The target was arsenate reductase from Flammeovirga, possibly a single domain of it.

Target sequence: MTLSDENPMKTVFIYDSTSTSQVVLLAEVKTKTKVKTVVLNHSNLTVKLLNELVRKMQSGAACMLINENSPWYRCFSNDINEMSESVLIQTLTEYPSLLKTPIVVHEDEVLIDPTIEHIFDVYEDMYV

Starting antibody Fv, with heavy (HC) and light (LC) chains each numbered sequentially: VH: QVQLVQSGAEVKKPGESVKVSCKASGYTFTDYDIHWVRQAPGQGLEWMGWIPLILGITQYNEKFKGRVTITADKSTSTAYMELSSLRSEDTAVYYCARQSGGFDYWGQGTTVTVSS VL: DIQMTQSPSSLSASVGDRVTITCKASQNINSELAWYQQKPGKAPKLLISSATTLQSGVPSRFSGSGSGTDFTLTISSLQPEDFATYFCQQRYSPASTFGQGTKVEIK

In silico complex, binder last:
């Protein structure tokens, strides 16, 4: 799965489908624009997807994607700062709850765990 | 083709230790984590612990913490599980398994029999 | 630990029957659920990962469904080679746990 060359809608929403707050946020975004959704699981998280995410991020650092509330975080917390980008990306594909969600991608803008207000402030052309 | 080949069956006395090896082939050893799972006769599966091979840290099931050591030798593509202070209830088949989403490849199992 | 409870513990079915096995988690595990088949004297074999994703080489008569706490493995048309014990496993937390197993017997 990729972010750009297979998505004519230009907006991607990566989320935990069991999170009520994320499902509500998705519904609100859908009222404004067409959205491709990526449900958070091992099958959907690929090295290619995550590399595209990091490339689009202004920081360019995969460590910004880490969910410190994940039950897996304690297993890696002492070593995360020493992981190379490729090791961190591979780790995220194996332990999906380590990925901070929701993630909203619009063109080349990546928002990590945004509020609805933040989405509208940054993505002015989301109005349909 | 991916294979995990484990060391042979062991018979031990209570209080002894056992070290089971798991040699991986057919893939890049450090790209995947190795887990250890055991199965007592007629029982279900019990996770024992793991080694995320890239990082070298380990986590153990609290039931076995203090008695289990999981290690790996990257030069031989071999993972090891050592269980100390053996008890009769440790009699089981011990498996290594590779993680890729789920445990997609398993070793053939190593029977450890602990008898007094 | 997250407890995984399978139902039923055993069942008998005929070739061609639709078989359904359920697995309930003691807490929300998202979709971090795998299904395994184990035949006597053999290591478990992965059938399904992420609750619904069929492993390569596994026959399409196997399917998984569910998310959150309630999960189902379905065999749409039971074959003679499908008699085995089936286990679910949660991978949501590091202290991974398995269901107690469901033994499927062919009449």
């Amino acid at each position: 799965m990729t972010l750009s060359d297979e998505n004519p809608m230009k907006t991607v929403f990566i989320y935990d489908s069991t999170s009520t707050s994320q499902v509500v946020l998705l519904a609100e975004v859908k009222t404004k624009t067409k959205v491709k959704t990526v449900v958070l699981n091992h099958s959907n998280l690929t090295v290619k997807l995550l590399n595209e995410l990091v490339r689009k991020m202004q920081s360019g650092a995969a460590c910004m994607l880490i969910n410190e509330n994940s039950p897996w975080y304690r297993c890696f917390s002492n070593d995360i700062n020493e992981m190379s980008e490729s090791v961190l990306i591979q780790t995220l594909t194996e332990y999906p709850s380590l990925l901070k969600t929701p993630i909203v991608v619009h063109e080349d803008e990546v928002l990590i765990d945004p509020t609805i207000e933040h989405i509208f402030d940054v993505y002015e052309d989301m109005y349909v | 083709q991916v294979q995990l080949v484990q060391s042979g069956a062991e018979v031990k006395k209570p209080g002894e230790s056992v070290k089971v090896s798991c040699k991986a082939s057919g893939y890049t050893f450090t790209d995947y984590d190795i887990h250890w799972v055991r199965q007592a006769p007629g029982q279900g599966l019990e996770w024992m612990g793991w080694i995320p091979l890239i990082l070298g840290i380990t986590q153990y099931n609290e039931k076995f913490k203090g008695r289990v050591t999981i290690t790996a030798d990257k030069s031989t593509s071999t993972a090891y599980m050592e269980l100390s202070s053996l008890r009769s209830e440790d009699t089981a088949v011990y498996y290594c398994a590779r993680q890729s989403g789920g445990f997609d490849y398993w070793g053939q199992g190593t029977t450890v029999t602990v008898s007094s | 630990d997250i407890q995984m409870t399978q139902s039923p513990s055993s069942l008998s079915a005929s070739v061609g029957d639709r078989v359904t096995i359920t697995c309930k988690a003691s807490q929300n595990i998202n979709s971090e659920l795998a299904w395994y088949q184990q035949k006597p004297g053999k290591a478990p074999k992965l059938l399904i990962s992420s609750a619904t994703t069929l492993q390569s080489g596994v026959p399409s008569r196997f399917s998984g469904s569910g998310s959150g706490t309630d999960f189902t493995l379905t065999i749409s048309s039971l074959q003679p080679e499908d008699f085995a014990t089936y286990f679910c496993q949660q991978r949501y937390s590091p202290a991974s746990t398995f269901g107690q197993g469901t033994k499927v017997e062919i009449k």

All structures were modeled, and the effects on binding are computed estimates that have not been tested by experiment.

The first variant changed LC serine 50, in CDR-L2, to glutamine. The serine lay against target Asn41 and hydrogen-bonded to the backbone of His42. The prediction for this variant was weaker binding. No reliable pose emerged, so the glutamine's contacts were unknown, but a longer side chain may not have fitted so close to the target backbone.

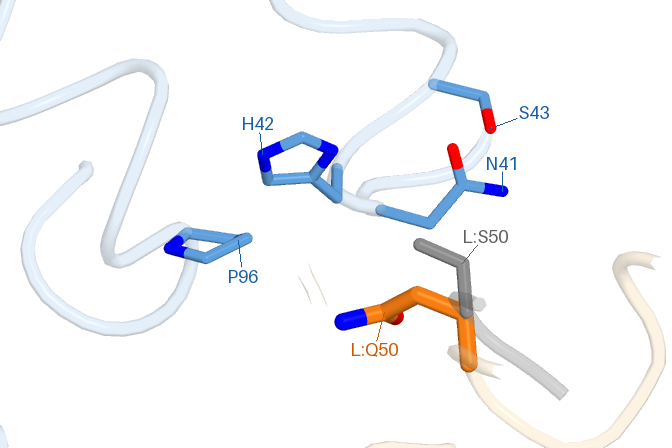
LC serine 50 to glutamine near target Asn41, His42, Ser43 and Pro96, with the old side chain gray, the new one orange and target residues blue. Here and below, any dashes link polar atoms that lie close in one sampled model; the text follows the consensus of the predictions, so the two can differ.

LC proline 94, in CDR-L3, was changed to isoleucine. The proline nestled against target Pro71, Trp72 and Cys75. With this edit, the target was expected to be held more weakly. The complex could not be modeled with confidence. Isoleucine is also nonpolar, so the ring's compact shape or its restraint on the loop was probably what mattered.

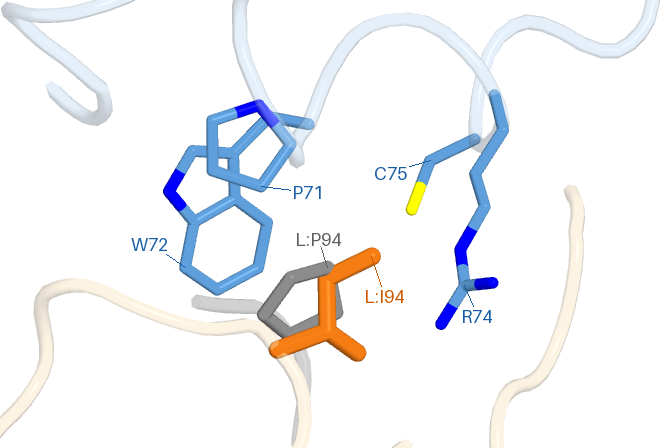
LC proline 94 to isoleucine, with target Pro71, Trp72, Arg74 and Cys75.

Also in CDR-L3, LC tyrosine 92 was changed to leucine. The tyrosine rested on target Pro71, and its backbone hydrogen-bonded to Trp72. This edit was predicted to weaken binding. The antibody's placement became uncertain. Aromatic rings stack well on proline, and leucine may have been a poor substitute for that flat face.

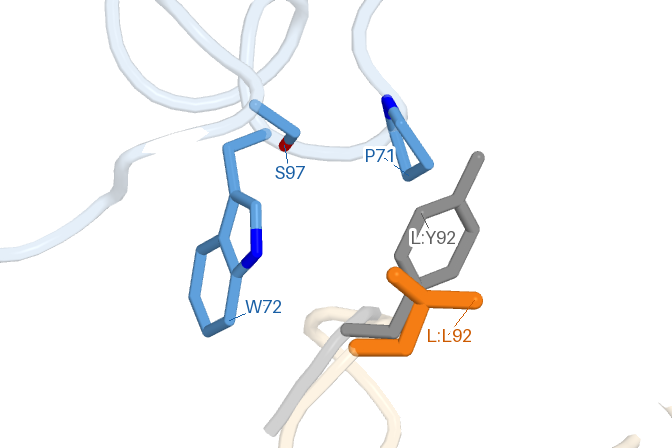
LC tyrosine 92 to leucine, with target Pro71, Trp72 and Ser97.

LC threonine 53, in CDR-L2, was changed to serine. The threonine both touched and hydrogen-bonded to target Ser43. The edit seemed to leave predicted affinity about where it was, and the incumbent, the best design so far, stayed. Serine kept the hydrogen bond without the packing, suggesting that the methyl group contributed little.

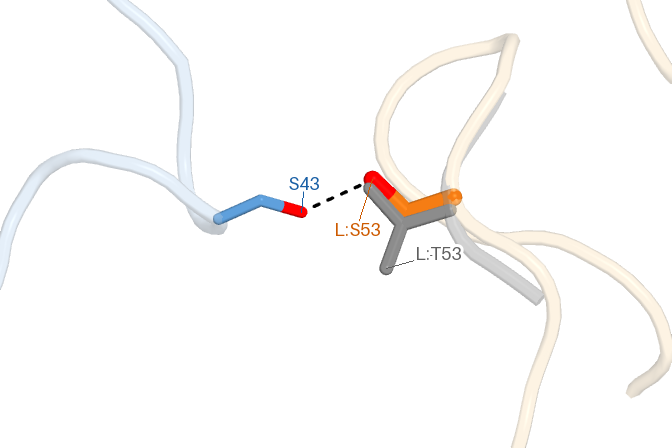
LC threonine 53 to serine, with target Ser43.

LC arginine 91, in CDR-L3, was changed to phenylalanine. The arginine lay along target Trp72 and bonded to it through its own backbone. In this variant, modeled recognition of the target was poorer. There was no trustworthy pose to inspect, though a rigid ring may have been unable to follow the path of arginine's flexible, polar side chain.

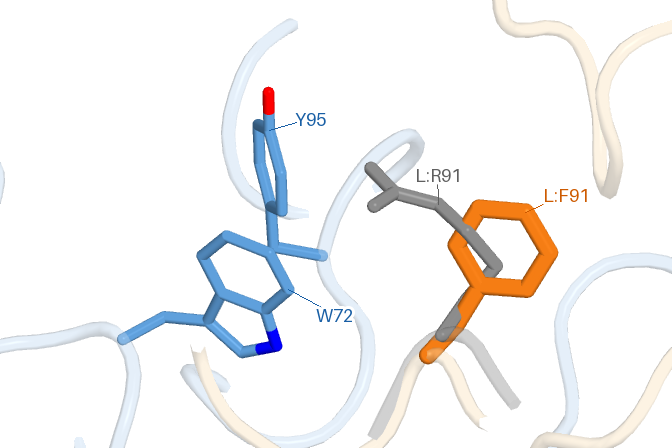
LC arginine 91 to phenylalanine, with target Trp72 and Tyr95.

One variant combined LC asparagine 30 to aspartate, in CDR-L1, with LC serine 93 to proline, in CDR-L3. The asparagine hydrogen-bonded to target Asp16 and Thr18, while the serine only grazed Pro71 and Trp72. Next to the incumbent, still the starting design, this variant was predicted to bind worse. Its binding geometry was unresolved. Aspartate could have repelled target Asp16, and proline could have distorted the loop, but their effects could not be separated.

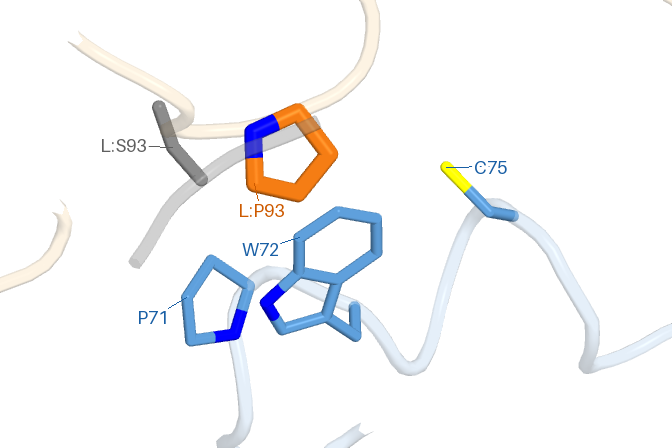
LC serine 93 to proline, with target Pro71, Trp72 and Cys75.

In CDR-H3, HC serine 100 was changed to histidine. The serine made only glancing contact with target His42 and Glu94. The prediction here was better binding, and the variant became the incumbent. Histidine hydrogen-bonded to target Glu94, probably because its longer side chain brought a donor within reach of the carboxylate.

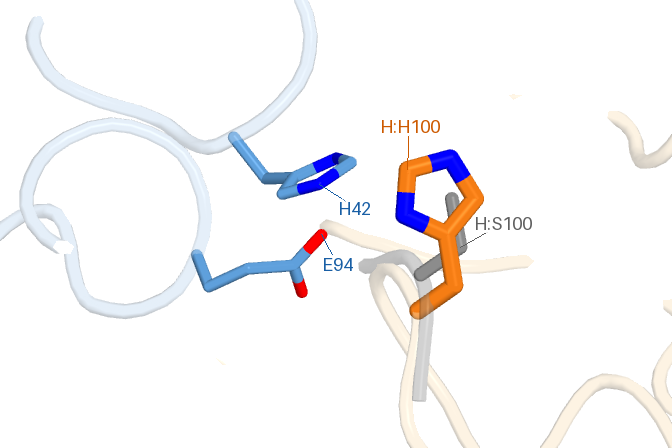
HC serine 100 to histidine, with target His42 and Glu94.

On that background, LC tyrosine 92 was changed to isoleucine. The tyrosine still had its contact with target Pro71 and its backbone bond to Trp72. With isoleucine in place, a weaker hold on the target was expected. The backbone bond survived, but the Pro71 contact disappeared, as did the packing of LC Ser50 on target Asn41. Like leucine, isoleucine apparently could not stand in for the aromatic ring.

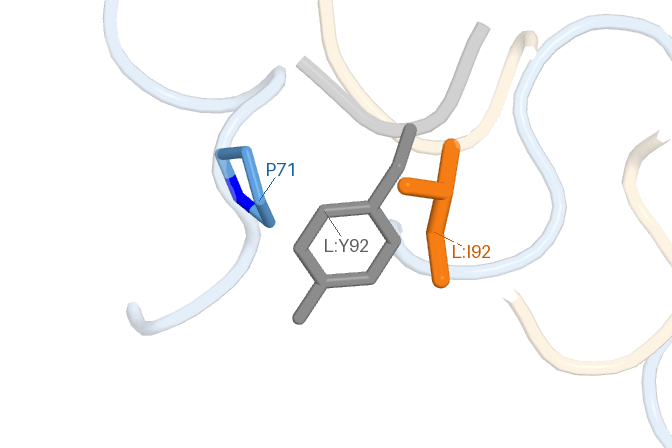
LC tyrosine 92 to isoleucine, with target Pro71.

LC asparagine 30, the hydrogen-bonding partner of target Asp16 and Thr18, was changed to arginine. The edit was predicted to strengthen binding and joined HC His100 in the incumbent. Arginine lay against target Asp16 and formed a salt bridge with it, while HC His100 gained packing on target His42. Pairing opposite charges was the likely benefit, consistent with the earlier result for the variant containing aspartate here.

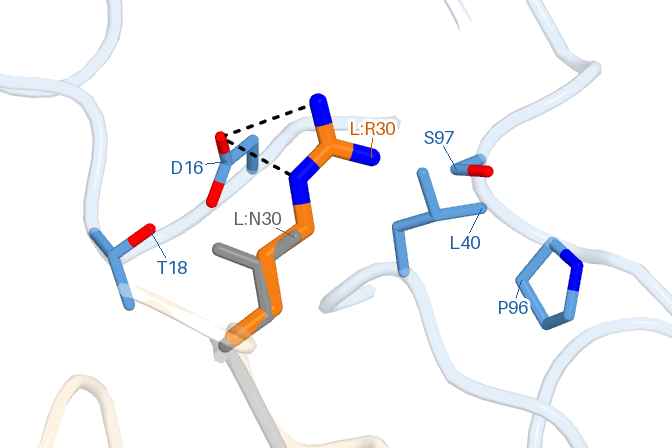
LC asparagine 30 to arginine, with target Asp16, Thr18, Leu40, Pro96 and Ser97.

LC tyrosine 92 to leucine was tried on this incumbent, where the tyrosine touched target Ser97 as well as Pro71 and kept its backbone bond to Trp72. The edit seemed to diminish predicted affinity. Leucine retained only the backbone bond, and neighboring LC Arg91 lost its own to target Trp72. HC Leu55 shifted from target Met83 toward Cys75 and formed backbone hydrogen bonds with Ser77, which evidently did not compensate for losing the ring's contacts.

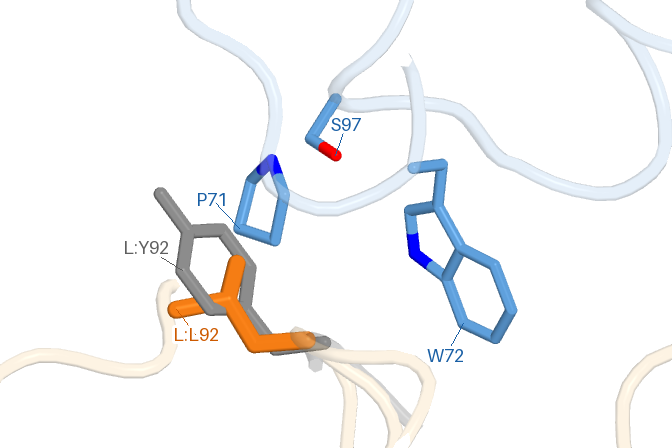
LC tyrosine 92 to leucine, with target Pro71, Trp72 and Ser97.

LC alanine 95, a CDR-L3 residue with no lasting target contact, was changed to proline. Modeled recognition of the target was better in this variant, and the edit was carried forward. Proline made no steady contact either. HC Gln99 gained a hydrogen bond to target Glu94 but stopped packing on Tyr95, and LC Thr53 stopped packing on target Ser43. These shifts did not clearly explain the result, though proline may have stiffened the loop in a useful shape.

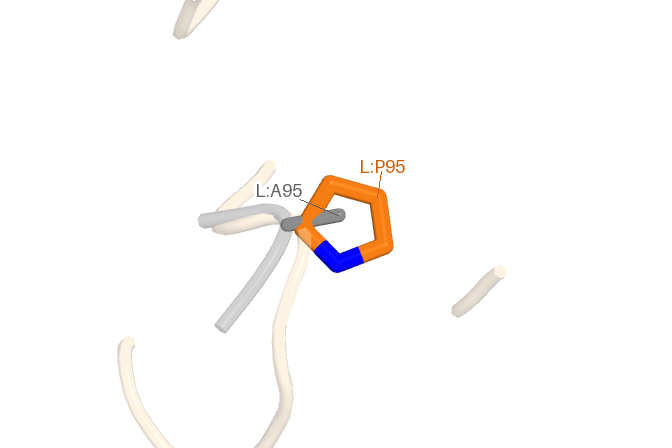
LC alanine 95 to proline, with no target residue near enough to be drawn.

LC serine 93, which by then rested on target Pro71, was changed to alanine. Next to the incumbent, the variant was predicted to bind about equally well, and it was not adopted. Alanine made the same contact, so the hydroxyl appeared dispensable.

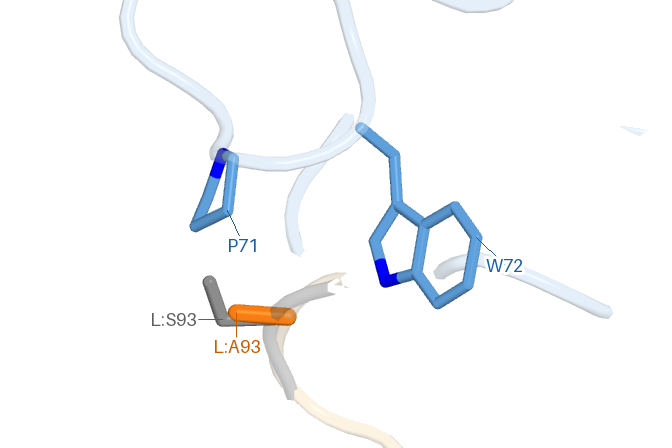
LC serine 93 to alanine, with target Pro71 and Trp72.

In CDR-H2, HC isoleucine 54 was changed to alanine. In the incumbent, the isoleucine leaned on target Gln90. Predicted binding came out about the same, and isoleucine was kept. Alanine touched target Val87 instead, and HC Pro52 gained contact with target Phe76. The loop may have resettled enough to offset the lost bulk.

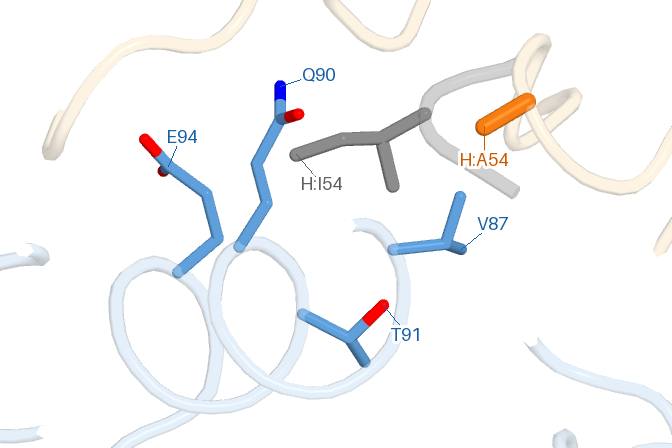
HC isoleucine 54 to alanine, with target Val87, Gln90, Thr91 and Glu94.

HC glycine 102 to serine, in CDR-H3, was combined with LC serine 93 to alanine. The glycine had no persistent target contact, and the LC serine touched target Pro71. With both edits, the target was expected to be held more tightly, and the pair entered the incumbent. HC Ser102 also lacked steady contact, and LC Ala93 kept the one with Pro71. Elsewhere, framework residue HC Phe64 reached target Cys75, and HC Gln99 gained a hydrogen bond to target Tyr95. Because the alanine alone had been neutral, the gain probably came from HC Ser102, alone or together with it, perhaps by making CDR-H3 less flexible.

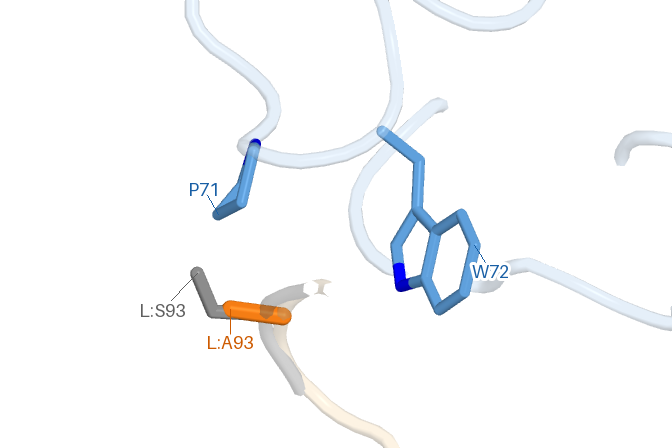
LC serine 93 to alanine, with target Pro71 and Trp72.

HC aspartate 33 to glutamate, in CDR-H1, was combined with LC arginine 30 to proline. The aspartate hydrogen-bonded to target Tyr95, and the arginine packed on and formed a salt bridge with target Asp16. The pair was predicted to weaken binding and was dropped. Glutamate kept the Tyr95 bond and added packing there, whereas proline merely brushed target Asp16 and Thr18. HC Ile54 moved from target Gln90 to Val87, and HC Gln59 replaced HC Phe64 against target Cys75. The lost salt bridge was a plausible cause, but neither edit was tested alone.

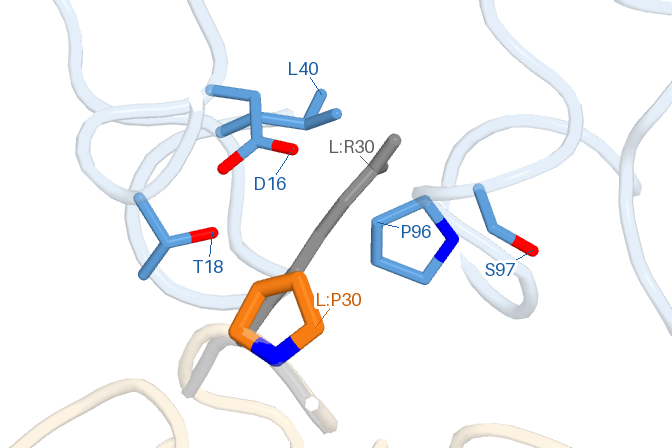
LC arginine 30 to proline, with target Asp16, Thr18, Leu40, Pro96 and Ser97.

The best design overall carried HC His100 and Ser102 with LC Arg30, Ala93 and Pro95. It was predicted to bind far better than the starting design, with a confidently modeled interface.

Final sequence: VH: QVQLVQSGAEVKKPGESVKVSCKASGYTFTDYDIHWVRQAPGQGLEWMGWIPLILGITQYNEKFKGRVTITADKSTSTAYMELSSLRSEDTAVYYCARQHGSFDYWGQGTTVTVSS VL: DIQMTQSPSSLSASVGDRVTITCKASQNIRSELAWYQQKPGKAPKLLISSATTLQSGVPSRFSGSGSGTDFTLTISSLQPEDFATYFCQQRYAPPSTFGQGTKVEIK

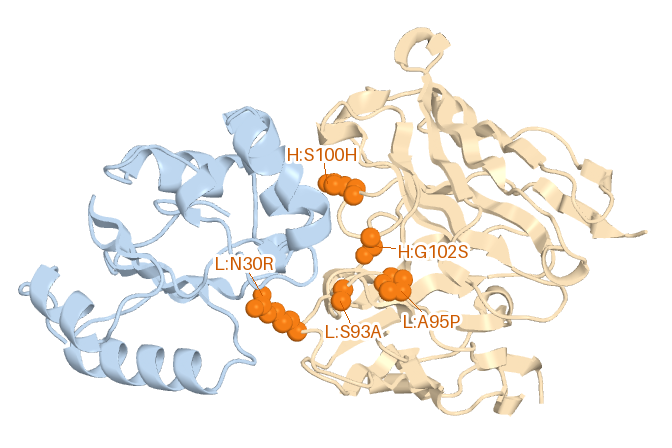
The whole final complex, with the target pale blue, the binder pale orange and side chains that differ from the start as orange spheres.

The predictions favored close packing around target Pro71 and Trp72, using an aromatic ring at LC 92, proline at LC 94, arginine at LC 91 and a small residue at LC 93. Near the target's acidic residues, they favored a positive charge at LC 30 for Asp16 and histidine at HC 100 for Glu94 and His42. Small hydroxyl side chains at LC 50 and 53 suited target Asn41 and Ser43. Away from direct contact, the models preferred proline at LC 95 and, alongside LC Ala93, serine at HC 102.

The heavy chain also covered target Trp72, Cys75, Phe76 and Met83 with the nonpolar side chains of HC Trp50, Leu55 and Phe64, and bonded to target Glu94 or Tyr95 through HC Asp33, Gln99 and the Gly101 backbone, though none of these was varied alone. HC 54 tolerated a smaller residue. The predictions argued against leucine or isoleucine at LC 92, isoleucine at LC 94, phenylalanine at LC 91 and glutamine at LC 50. Aspartate or proline at LC 30 also looked unfavorable, with less certainty because each came with a second edit.